A phenylalanine near the N-terminus, at the head of a helix rich in hydrophobic side chains, is the landmark of this binding site. The target is a response regulator from Rufibacter, and its partner is a helical minibinder of 90 residues.

Target sequence: MGKVSLFRPLFFNIVKLAKRILLVDDDSSYLFILKHRIARIDASVRMVTAANGAEALGILEGDALRKEMPDIIITDIEMPVMGGIAFTREAARLGLVDFSRTRVILNSQGSRYGSIDWGTDHPGAAFFPKPLTEECLRGIFG

Starting binder: SKGEKRLKAIIKEIKKSKKQLKKYAKEFKNKNKKIVKIIKKAMKVGDDYLNLPKKTAETFESFLKKFKSIIKELDKLEEEFLKEEAAKNQ

A model of the two together, with the target as the first chain:
């Protein structure tokens, strides 16, 4: 066991009160809009973005080293390199996210995904069509 | 709202951290001037954020980035101080 720092808890005690949001989408213009909408709703959020599932996994690996985990993941389904379903499944398999503690939002323009049963693959995941409006976001963050 | 309650809790925790930093500054006053100087920088970063007339996600992230950096520096200085104290007792 390493030595206990006098100072490190001061930072962690503040940061653990913030809501951590991971936004995953290959559309940088949509991410820009989404970030600004979320920021208007909640001044106490910490947002991080990824352009695909592989980049998002790397972020979660870094979070695990710092003993952090997102409170909410909002991810597109269809993305180059690794899509949102594969990403979230792999994150759970690797123990990088716990779906009882992290809310997963699947956010896509594909209407076909709205009729799919997400139960066994993504228990507790919710699907919302793009674009996520401020009204929908208030429901998610409320 | 829940976001407003969370922001109030964060502000309270920043103020609590400032009180703890003041206590540490007293403990290091005659032991390590460099640690005291950096503690005062940490307190100023906190005060700069607390005194903002409007707090946004952007200003909060800026505060966290600055505060994290200073806390890392303090953590390093604390380790160096403890190493020097152990050497004096050899």

All structures and binding changes here are computed by a model that judges predicted interfaces, and none is measured.

That phenylalanine is target Phe7, initially surrounded by binder Leu21 and Tyr24 from helix 1, Ile39 from helix 2, and Ile71, Leu74 and Glu78 from helix 3. Binder helices 1 and 3 continue along target Leu10, Phe11 and Ile14 toward the loop holding target Asp42 and Ser44. Each trial makes mutations in the parent, meaning the best binder so far, and is compared with it.

In trial 1, the Glu13Gln+Glu78Lys substitutions are predicted to reduce affinity for the target sharply. In the parent, Glu13 of helix 1 lies against target Asn13, Ile14 and Leu17, while Glu78 of helix 3 touches target Phe7 and hydrogen-bonds to the backbone of target Leu6. The variant cannot be placed reliably on the target. A lysine side chain cannot accept a hydrogen bond as glutamate does, which may explain the loss, although either mutation could be responsible.

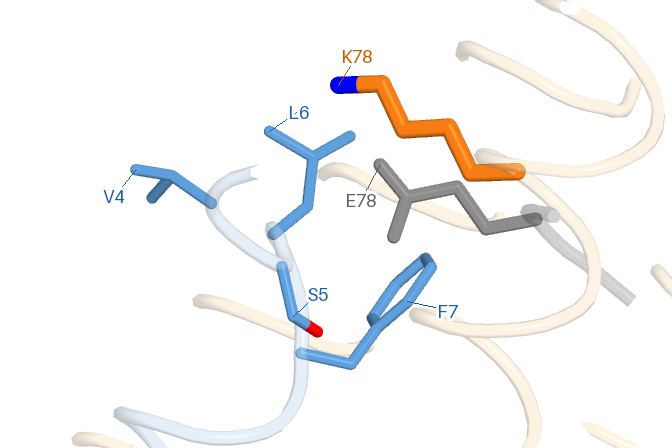
Glu78Lys is overlaid on the parent's pose beside target Ser5, Leu6 and Phe7, with the old side chain gray, the new one orange and target residues blue. The close-ups each come from a single predicted structure, whose polar contacts are dashed; some don't hold up in repeat predictions, and the text doesn't count them.

With Ala57Pro in trial 2, predicted binding improves. Alanine at this helix 3 position contacts target Ala39 and Ala43, and proline keeps both while also reaching target Val45 and Met47. Nearby, binder Phe60 now meets target Arg46, and binder Glu61 forms a salt bridge with that arginine, though binder Arg6 and Ile10 let go of target Ser44. The proline ring plausibly covers nonpolar surface that a methyl group cannot, and its place near the start of the helix is one where proline is often tolerated. Ala57Pro is carried forward.

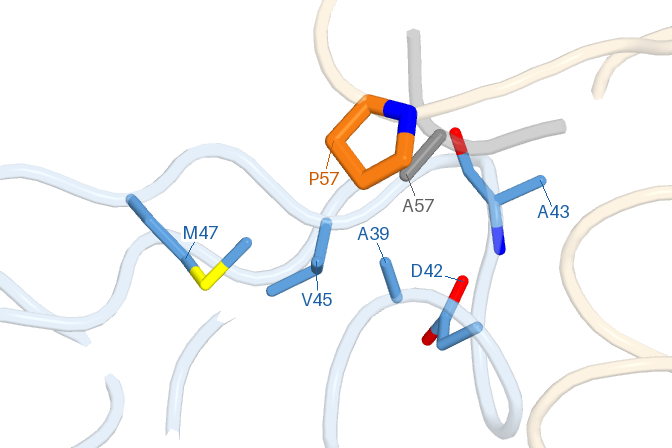
Ala57Pro is shown with target Ala39, Ala43, Val45 and Met47.

As for Ala42Gly+Lys68Gln in trial 3, the variant is predicted to bind more tightly. Binder position 42, in helix 2, has no lasting contact with the target before or after, and position 68, in helix 3, rests on target Phe11 as either residue. Elsewhere, binder Ser17 gains a hydrogen bond to the backbone of target Leu10 and binder Phe60 reaches target Ile14, while binder Arg6 loses its bond to the backbone of target Leu17. An uncharged side chain may be a better neighbor for this hydrophobic patch, but the two mutations cannot be separated. Both join Ala57Pro in the new parent.

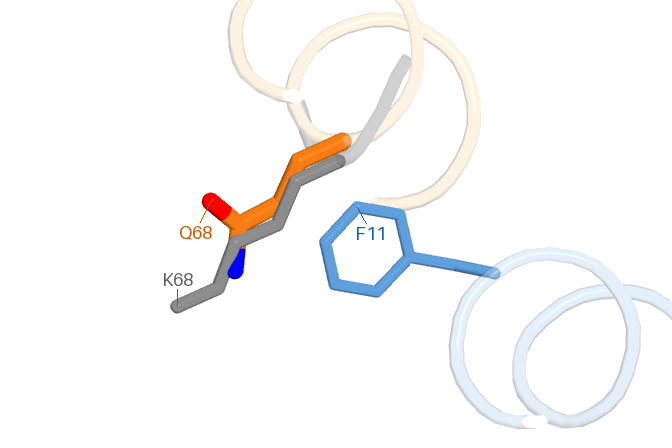
Lys68Gln is shown beside target Phe11.

The Ile39Pro substitution of trial 4 greatly reduces predicted affinity. Binder Ile39 is helix 2's contribution to the cluster around target Phe7, and with proline there the model finds no dependable binding arrangement. Proline lacks the backbone amide hydrogen needed within a helix, so it probably distorts helix 2 as well as removing a hydrophobic contact. Compare binder position 57: the effect of a proline depends on where it sits.

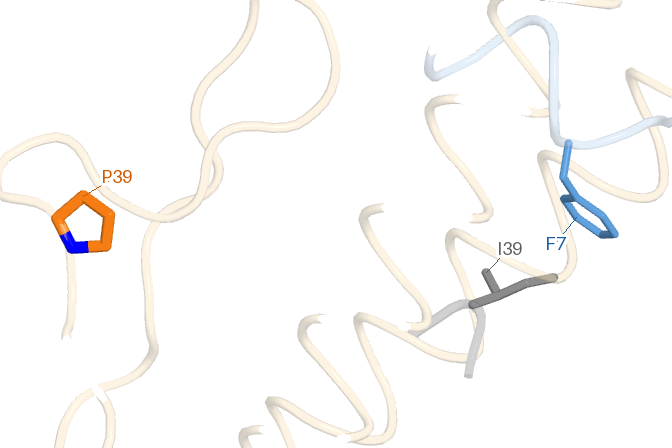
Ile39Pro is overlaid on the parent's pose next to target Phe7.

With Tyr24Leu+Phe60Tyr in trial 5, modelled binding weakens severely. The parent's Tyr24 covers target Leu6 and Phe7, and its Phe60, toward the other end of the interface, sits among target Ile14, Ala18, Ser44 and Arg46. The variant's placement is too uncertain to give new contacts. Losing an aromatic ring at one site could be costly, as could burying a hydroxyl at the other.

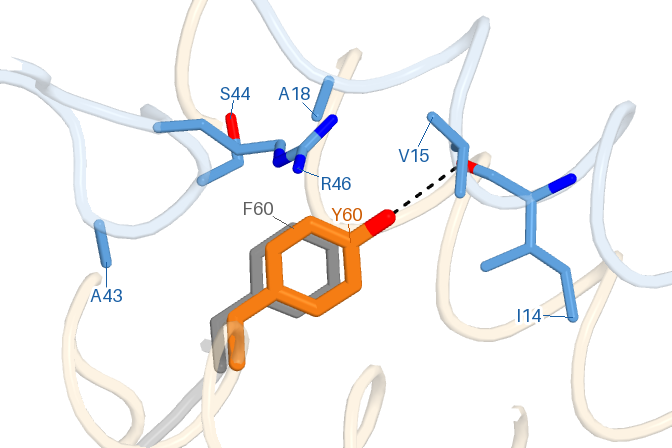
Phe60Tyr is shown with target Ile14, Ala18, Ser44 and Arg46.

Turning to Glu79Asp in trial 6, the variant is expected to bind much like the parent. Glu79, in binder helix 3, only grazes target Lys3, and the shorter aspartate makes no persistent contact. Keeping the charge at such a marginal position seems to change little, and the parent is retained.

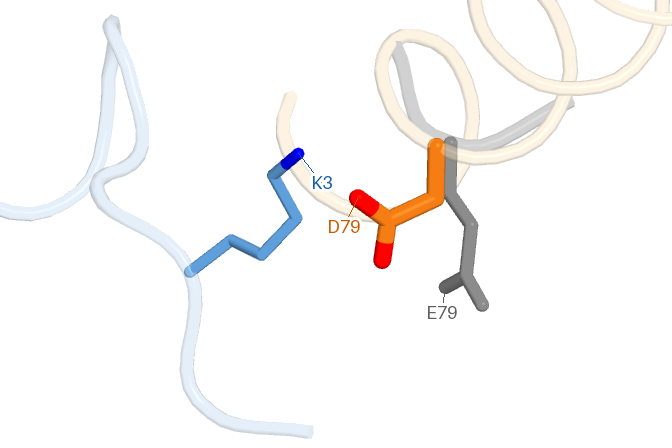
Glu79Asp is shown near target Lys3.

In trial 7, the Gln20Asn substitution lowers predicted affinity by a wide margin. Gln20, in binder helix 1, lies against target Leu10, whereas asparagine merely brushes target Leu6 and Leu10. Binder Ser17 and Leu21 also lose their respective hydrogen bond and packing with target Leu10, and binder Phe28 leaves target Leu6. New contacts from binder Ala9 and Glu13 do not make up for this. Removing a single methylene appears to loosen a whole stretch of the helix, even though the amide group is preserved.

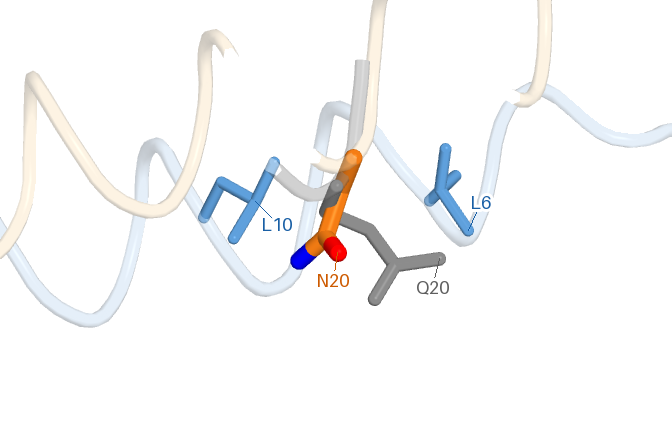
Gln20Asn is shown with target Leu6 and Leu10.

With Ile10Val+Leu21Met in trial 8, computed binding becomes much weaker. Both positions are in binder helix 1. Ile10 spans target Leu17 and Ala18, but the smaller valine reaches only the leucine. Methionine at position 21 keeps target Leu10 and trades target Phe7 for Phe11, while binder Leu64 and Ile71 lose target Phe11 and Leu10, respectively. Both mutations preserve hydrophobicity, which suggests that side-chain shape matters in at least one of these places.

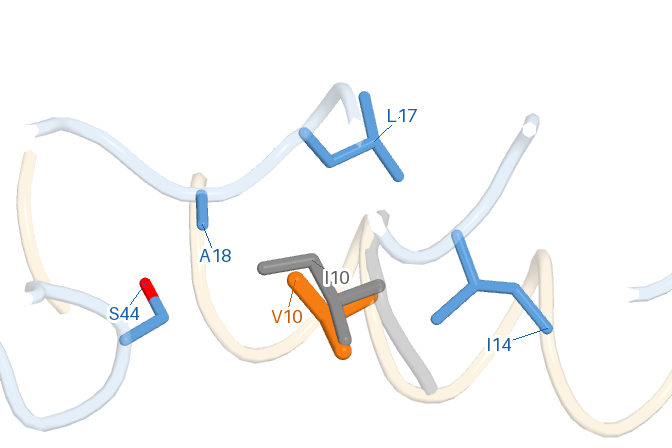
Ile10Val is shown with target Ile14, Leu17, Ala18 and Ser44.

Carrying Ile39Arg+Leu74Ala, the binder of trial 9 is predicted to hold the target far more loosely. Both original side chains contact target Phe7. Alanine still does, but arginine only skims target Leu6 and Phe7. The surrounding contacts shift, with binder Phe67 gaining target Phe7, while binder Ser17 loses its hydrogen bond to target Leu10 and binder Gln20 its contact there. Adding a charge and removing nonpolar bulk probably make a poorer pocket for the ring, though the share of each is unknown.

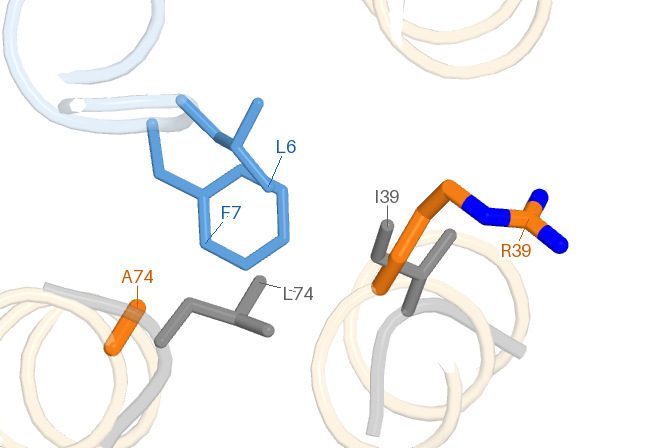
Ile39Arg+Leu74Ala is shown with target Leu6 and Phe7.

The Ile14Thr substitution in trial 10 reduces predicted affinity. Binder Ile14, in helix 1, rests against the target's own Ile14, which threonine hardly reaches. Binder Phe60 also loses that target isoleucine, and binder Ile10 and Ile71 lose target Ala18 and Leu10, despite gains by binder Arg6 and Tyr24. Threonine is branched like isoleucine but smaller and polar, so it likely seals this hydrophobic region less well.

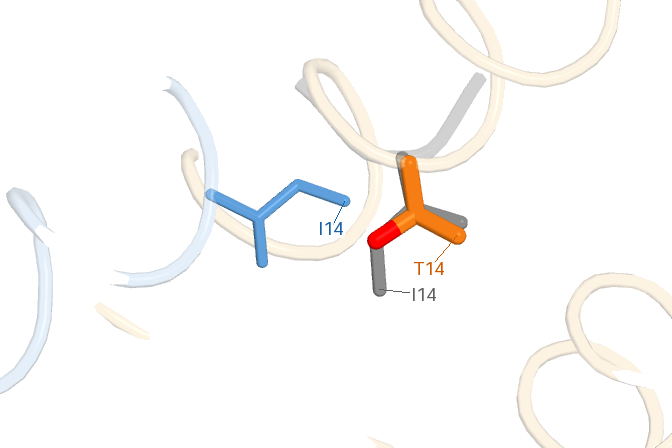
Binder mutation Ile14Thr is shown beside target Ile14.

With Glu61Thr in trial 11, predicted binding falls steeply. Glu61, in binder helix 3, makes the salt bridge to target Arg46 that appeared with Ala57Pro. No trustworthy complex emerges for the variant. Threonine is short, uncharged and less inclined to form a helix, so loss of the ion pair is a natural explanation, perhaps compounded by a less stable backbone.

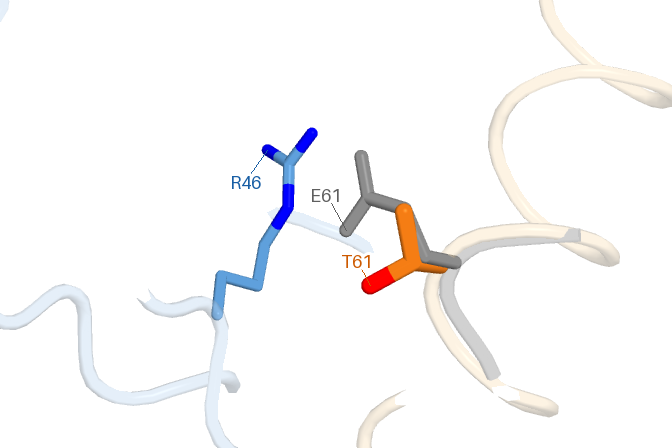
Glu61Thr is overlaid on the parent's pose next to target Arg46.

As for Lys2Pro in trial 12, the variant is modelled to bind about as well as the parent. Lys2, at the start of binder helix 1, touches the target's terminal Gly142 and hydrogen-bonds to its backbone. Proline keeps the contact without the bond. An exposed hydrogen bond between chain ends is probably worth little, and proline has little helix to disrupt here. The mutation is not kept.

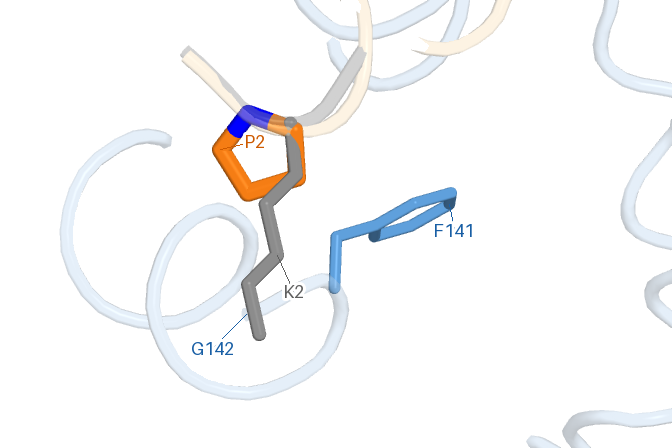
Lys2Pro is shown with target Phe141 and Gly142.

In trial 13, the Glu13Met+Phe67Val substitutions strongly reduce computed affinity. Methionine at binder position 13 retains target Asn13 and Leu17 but loses target Ile14. Phe67, in binder helix 3, bridges target Leu10, Phe11 and Ile14, of which valine reaches only Phe11. Binder Ile14 parts from target Ile14 too. Uncovering the middle of the target helix is a likely cause, and both mutations may contribute.

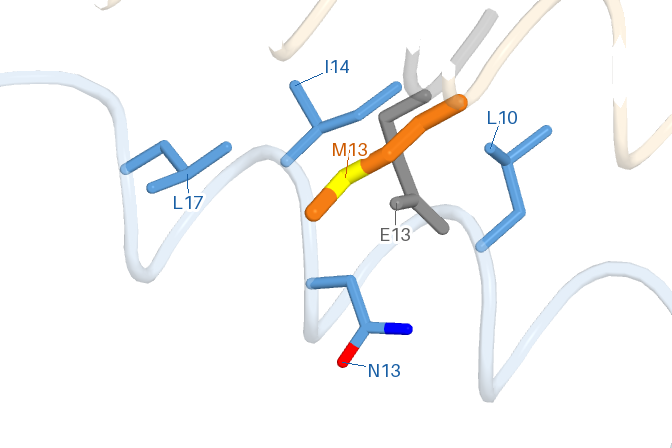
Glu13Met is shown with target Leu10, Asn13, Ile14 and Leu17.

With Arg6Met+Phe60Glu in trial 14, binding is predicted to weaken drastically. Arg6, in binder helix 1, lies along target Leu17, Ala18 and Lys19 and forms a salt bridge with target Asp42. The variant has no well-defined position on the target, so we must reason from the parent. Methionine would relieve any repulsion from target Lys19 but give up the salt bridge, while glutamate would put a charge where binder Phe60 covers target Ile14 and Ala18.

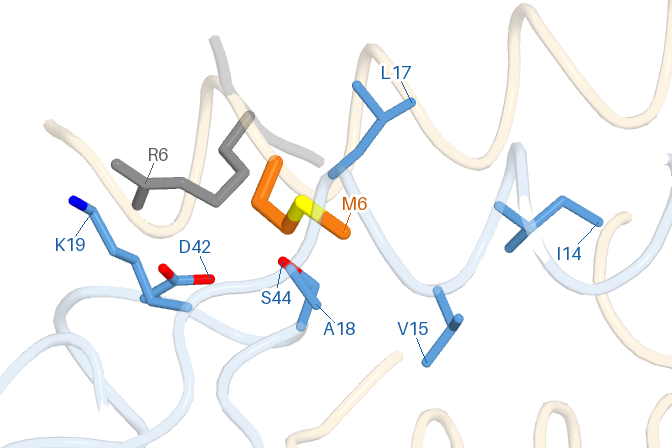
Arg6Met is overlaid on the parent's pose with target Leu17, Ala18, Lys19 and Asp42.

Given Ala9Pro+Phe63Leu in trial 15, the binder is expected to grip the target much more loosely. In the parent, Ala9 has only a glancing contact with target Leu17, and Phe63 of helix 3 leans on target Ile14. The model cannot settle on a bound arrangement for the variant. Proline well inside helix 1 could disturb the neighboring interface residues, and leucine may fail to fill the space left by the ring.

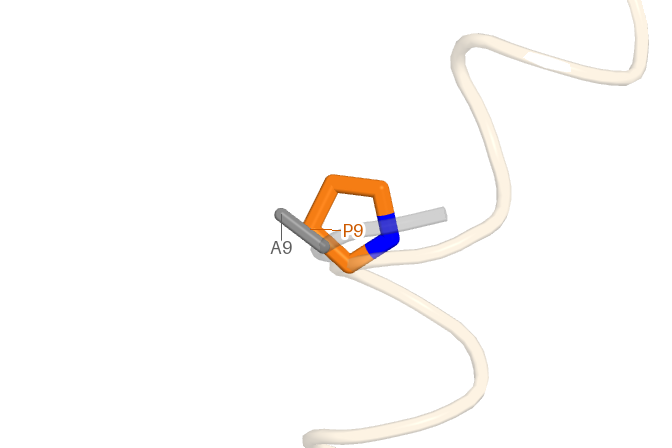
Ala9Pro is shown with no target residue near enough to draw.

The Phe60Trp+Leu82Trp substitutions of trial 16 cause a large drop in predicted affinity. Tryptophan at binder position 60 keeps target Ile14, Ala18 and Ser44 and adds a hydrogen bond to that serine's backbone, but loses target Arg46. Farther along helix 3, Trp82 settles against target Lys3, which leucine scarcely met. Binder Ser17 loses its hydrogen bond to target Leu10, while binder Arg6 gains one to target Leu17. These mixed changes do not explain so large a drop.

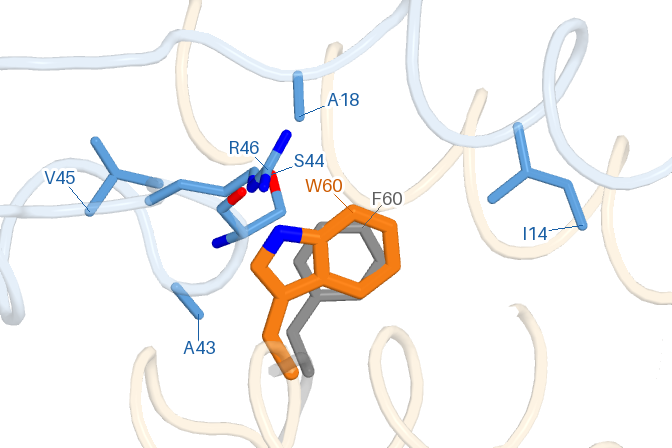
Phe60Trp is shown with target Ile14, Ala18, Ser44 and Arg46.

With Ala9Arg+Gln20Lys in trial 17, modelled binding weakens greatly. Locally the contacts look sound, since binder Arg9 now lies against target Leu17 and binder Lys20 still meets target Leu10. Elsewhere in helix 1, Ile10 loses target Ala18 and Glu13 loses target Asn13 and Ile14, as Arg6 and Leu7 pick up target Ser44. The added positive charges may shift this lysine-rich helix into a poorer fit, but the contacts leave the cause open.

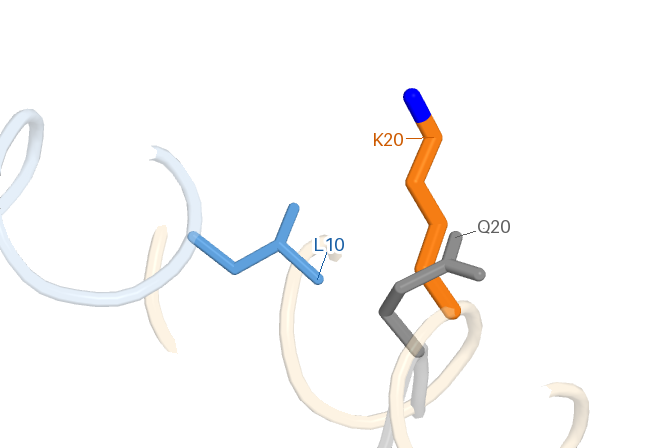
Gln20Lys is shown beside target Leu10.

Turning to Leu7Val+Leu64Asn in trial 18, the variant is predicted to bind far less tightly. Binder Leu7, in helix 1, is only at the fringe of target Ala43 and Ser44, whereas Leu64, in helix 3, nestles among target Phe11, Val15 and Arg46. The new complex is too uncertain to interpret. A polar amide in that largely nonpolar setting is the more obvious suspect, although valine also favors helices less than leucine does.

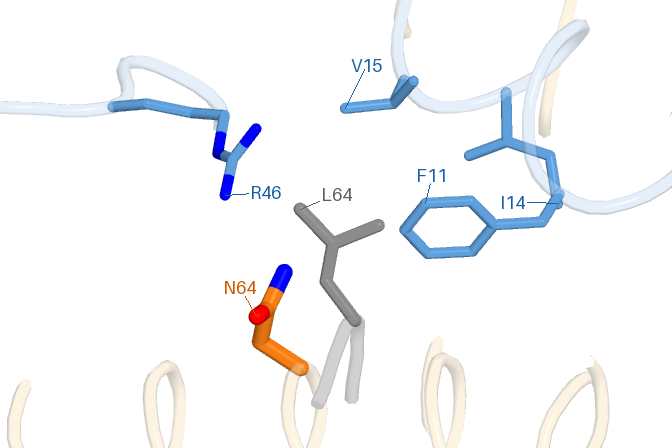
Leu64Asn is overlaid on the parent's pose with target Phe11, Ile14, Val15 and Arg46.

In trial 19, the Lys2Ala substitution is essentially neutral for predicted affinity. Alanine drops the hydrogen bond to target Gly142 and makes only faint contact with target Phe141 and Gly142. Together with Lys2Pro, this suggests that the binder's lysine contributes little. The parent stays unchanged.

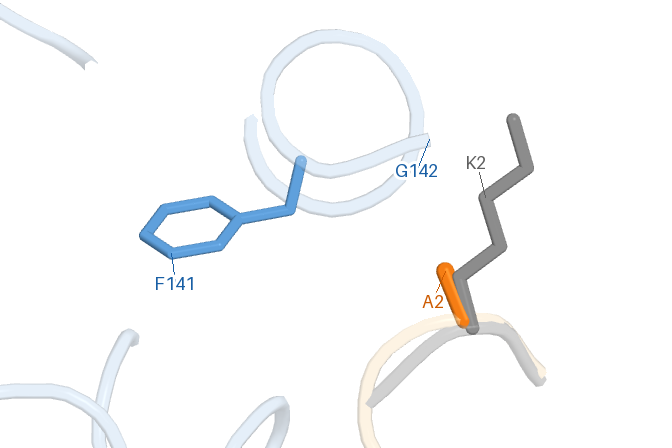
Lys2Ala is shown with target Phe141 and Gly142.

The best design overall comes from trial 3 and carries Ala42Gly+Ala57Pro+Lys68Gln. It is predicted to bind far better than the starting binder, and its interface is modelled with confidence.

Final binder: SKGEKRLKAIIKEIKKSKKQLKKYAKEFKNKNKKIVKIIKKGMKVGDDYLNLPKKTPETFESFLKKFQSIIKELDKLEEEFLKEEAAKNQ

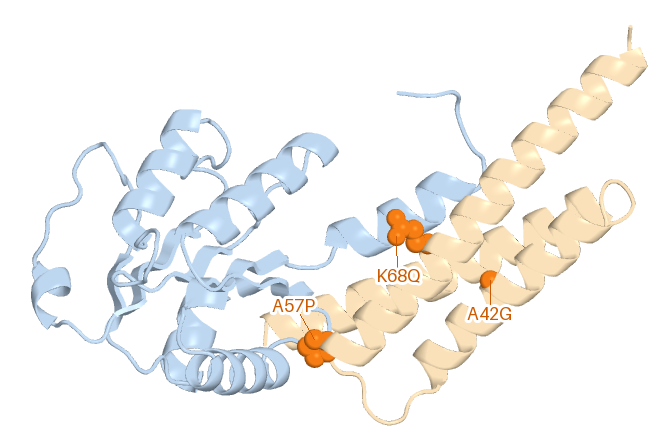
The whole final complex is shown with the target pale blue, the binder pale orange and the side chains that differ from the start as orange spheres.

For this target, the predictions favor a closely fitted hydrophobic surface along its N-terminal helix. Binder Leu21, Tyr24, Ile39, Ile71 and Leu74 enclose target Phe7, while binder Ile10, Ile14, Phe60, Phe63, Leu64 and Phe67 cover the stretch from target Leu10 to Ala18. Single mutations give the clearest guidance, favoring isoleucine over threonine at binder position 14, the reach of glutamine over asparagine at 20, proline at 57 against target Val45 and Met47, and glutamate at 61 opposite target Arg46. Binder Gly42 and Gln68 are supported only as a pair. At the rim, the model pairs binder Arg6 with target Asp42, binder Asp75 with target Ser5 and Arg8, and binder Glu78 with the backbone of target Leu6, though none of these is tested alone.

Binder positions 2 and 79 tolerate the mutations tried. Elsewhere, the predictions argue against proline in the interior of a helix and against shortening side chains that reach the target helix. With less certainty, because those mutations come in pairs, they also disfavor replacing binder Phe60, even with another aromatic residue, and bringing charge into the binder's hydrophobic face.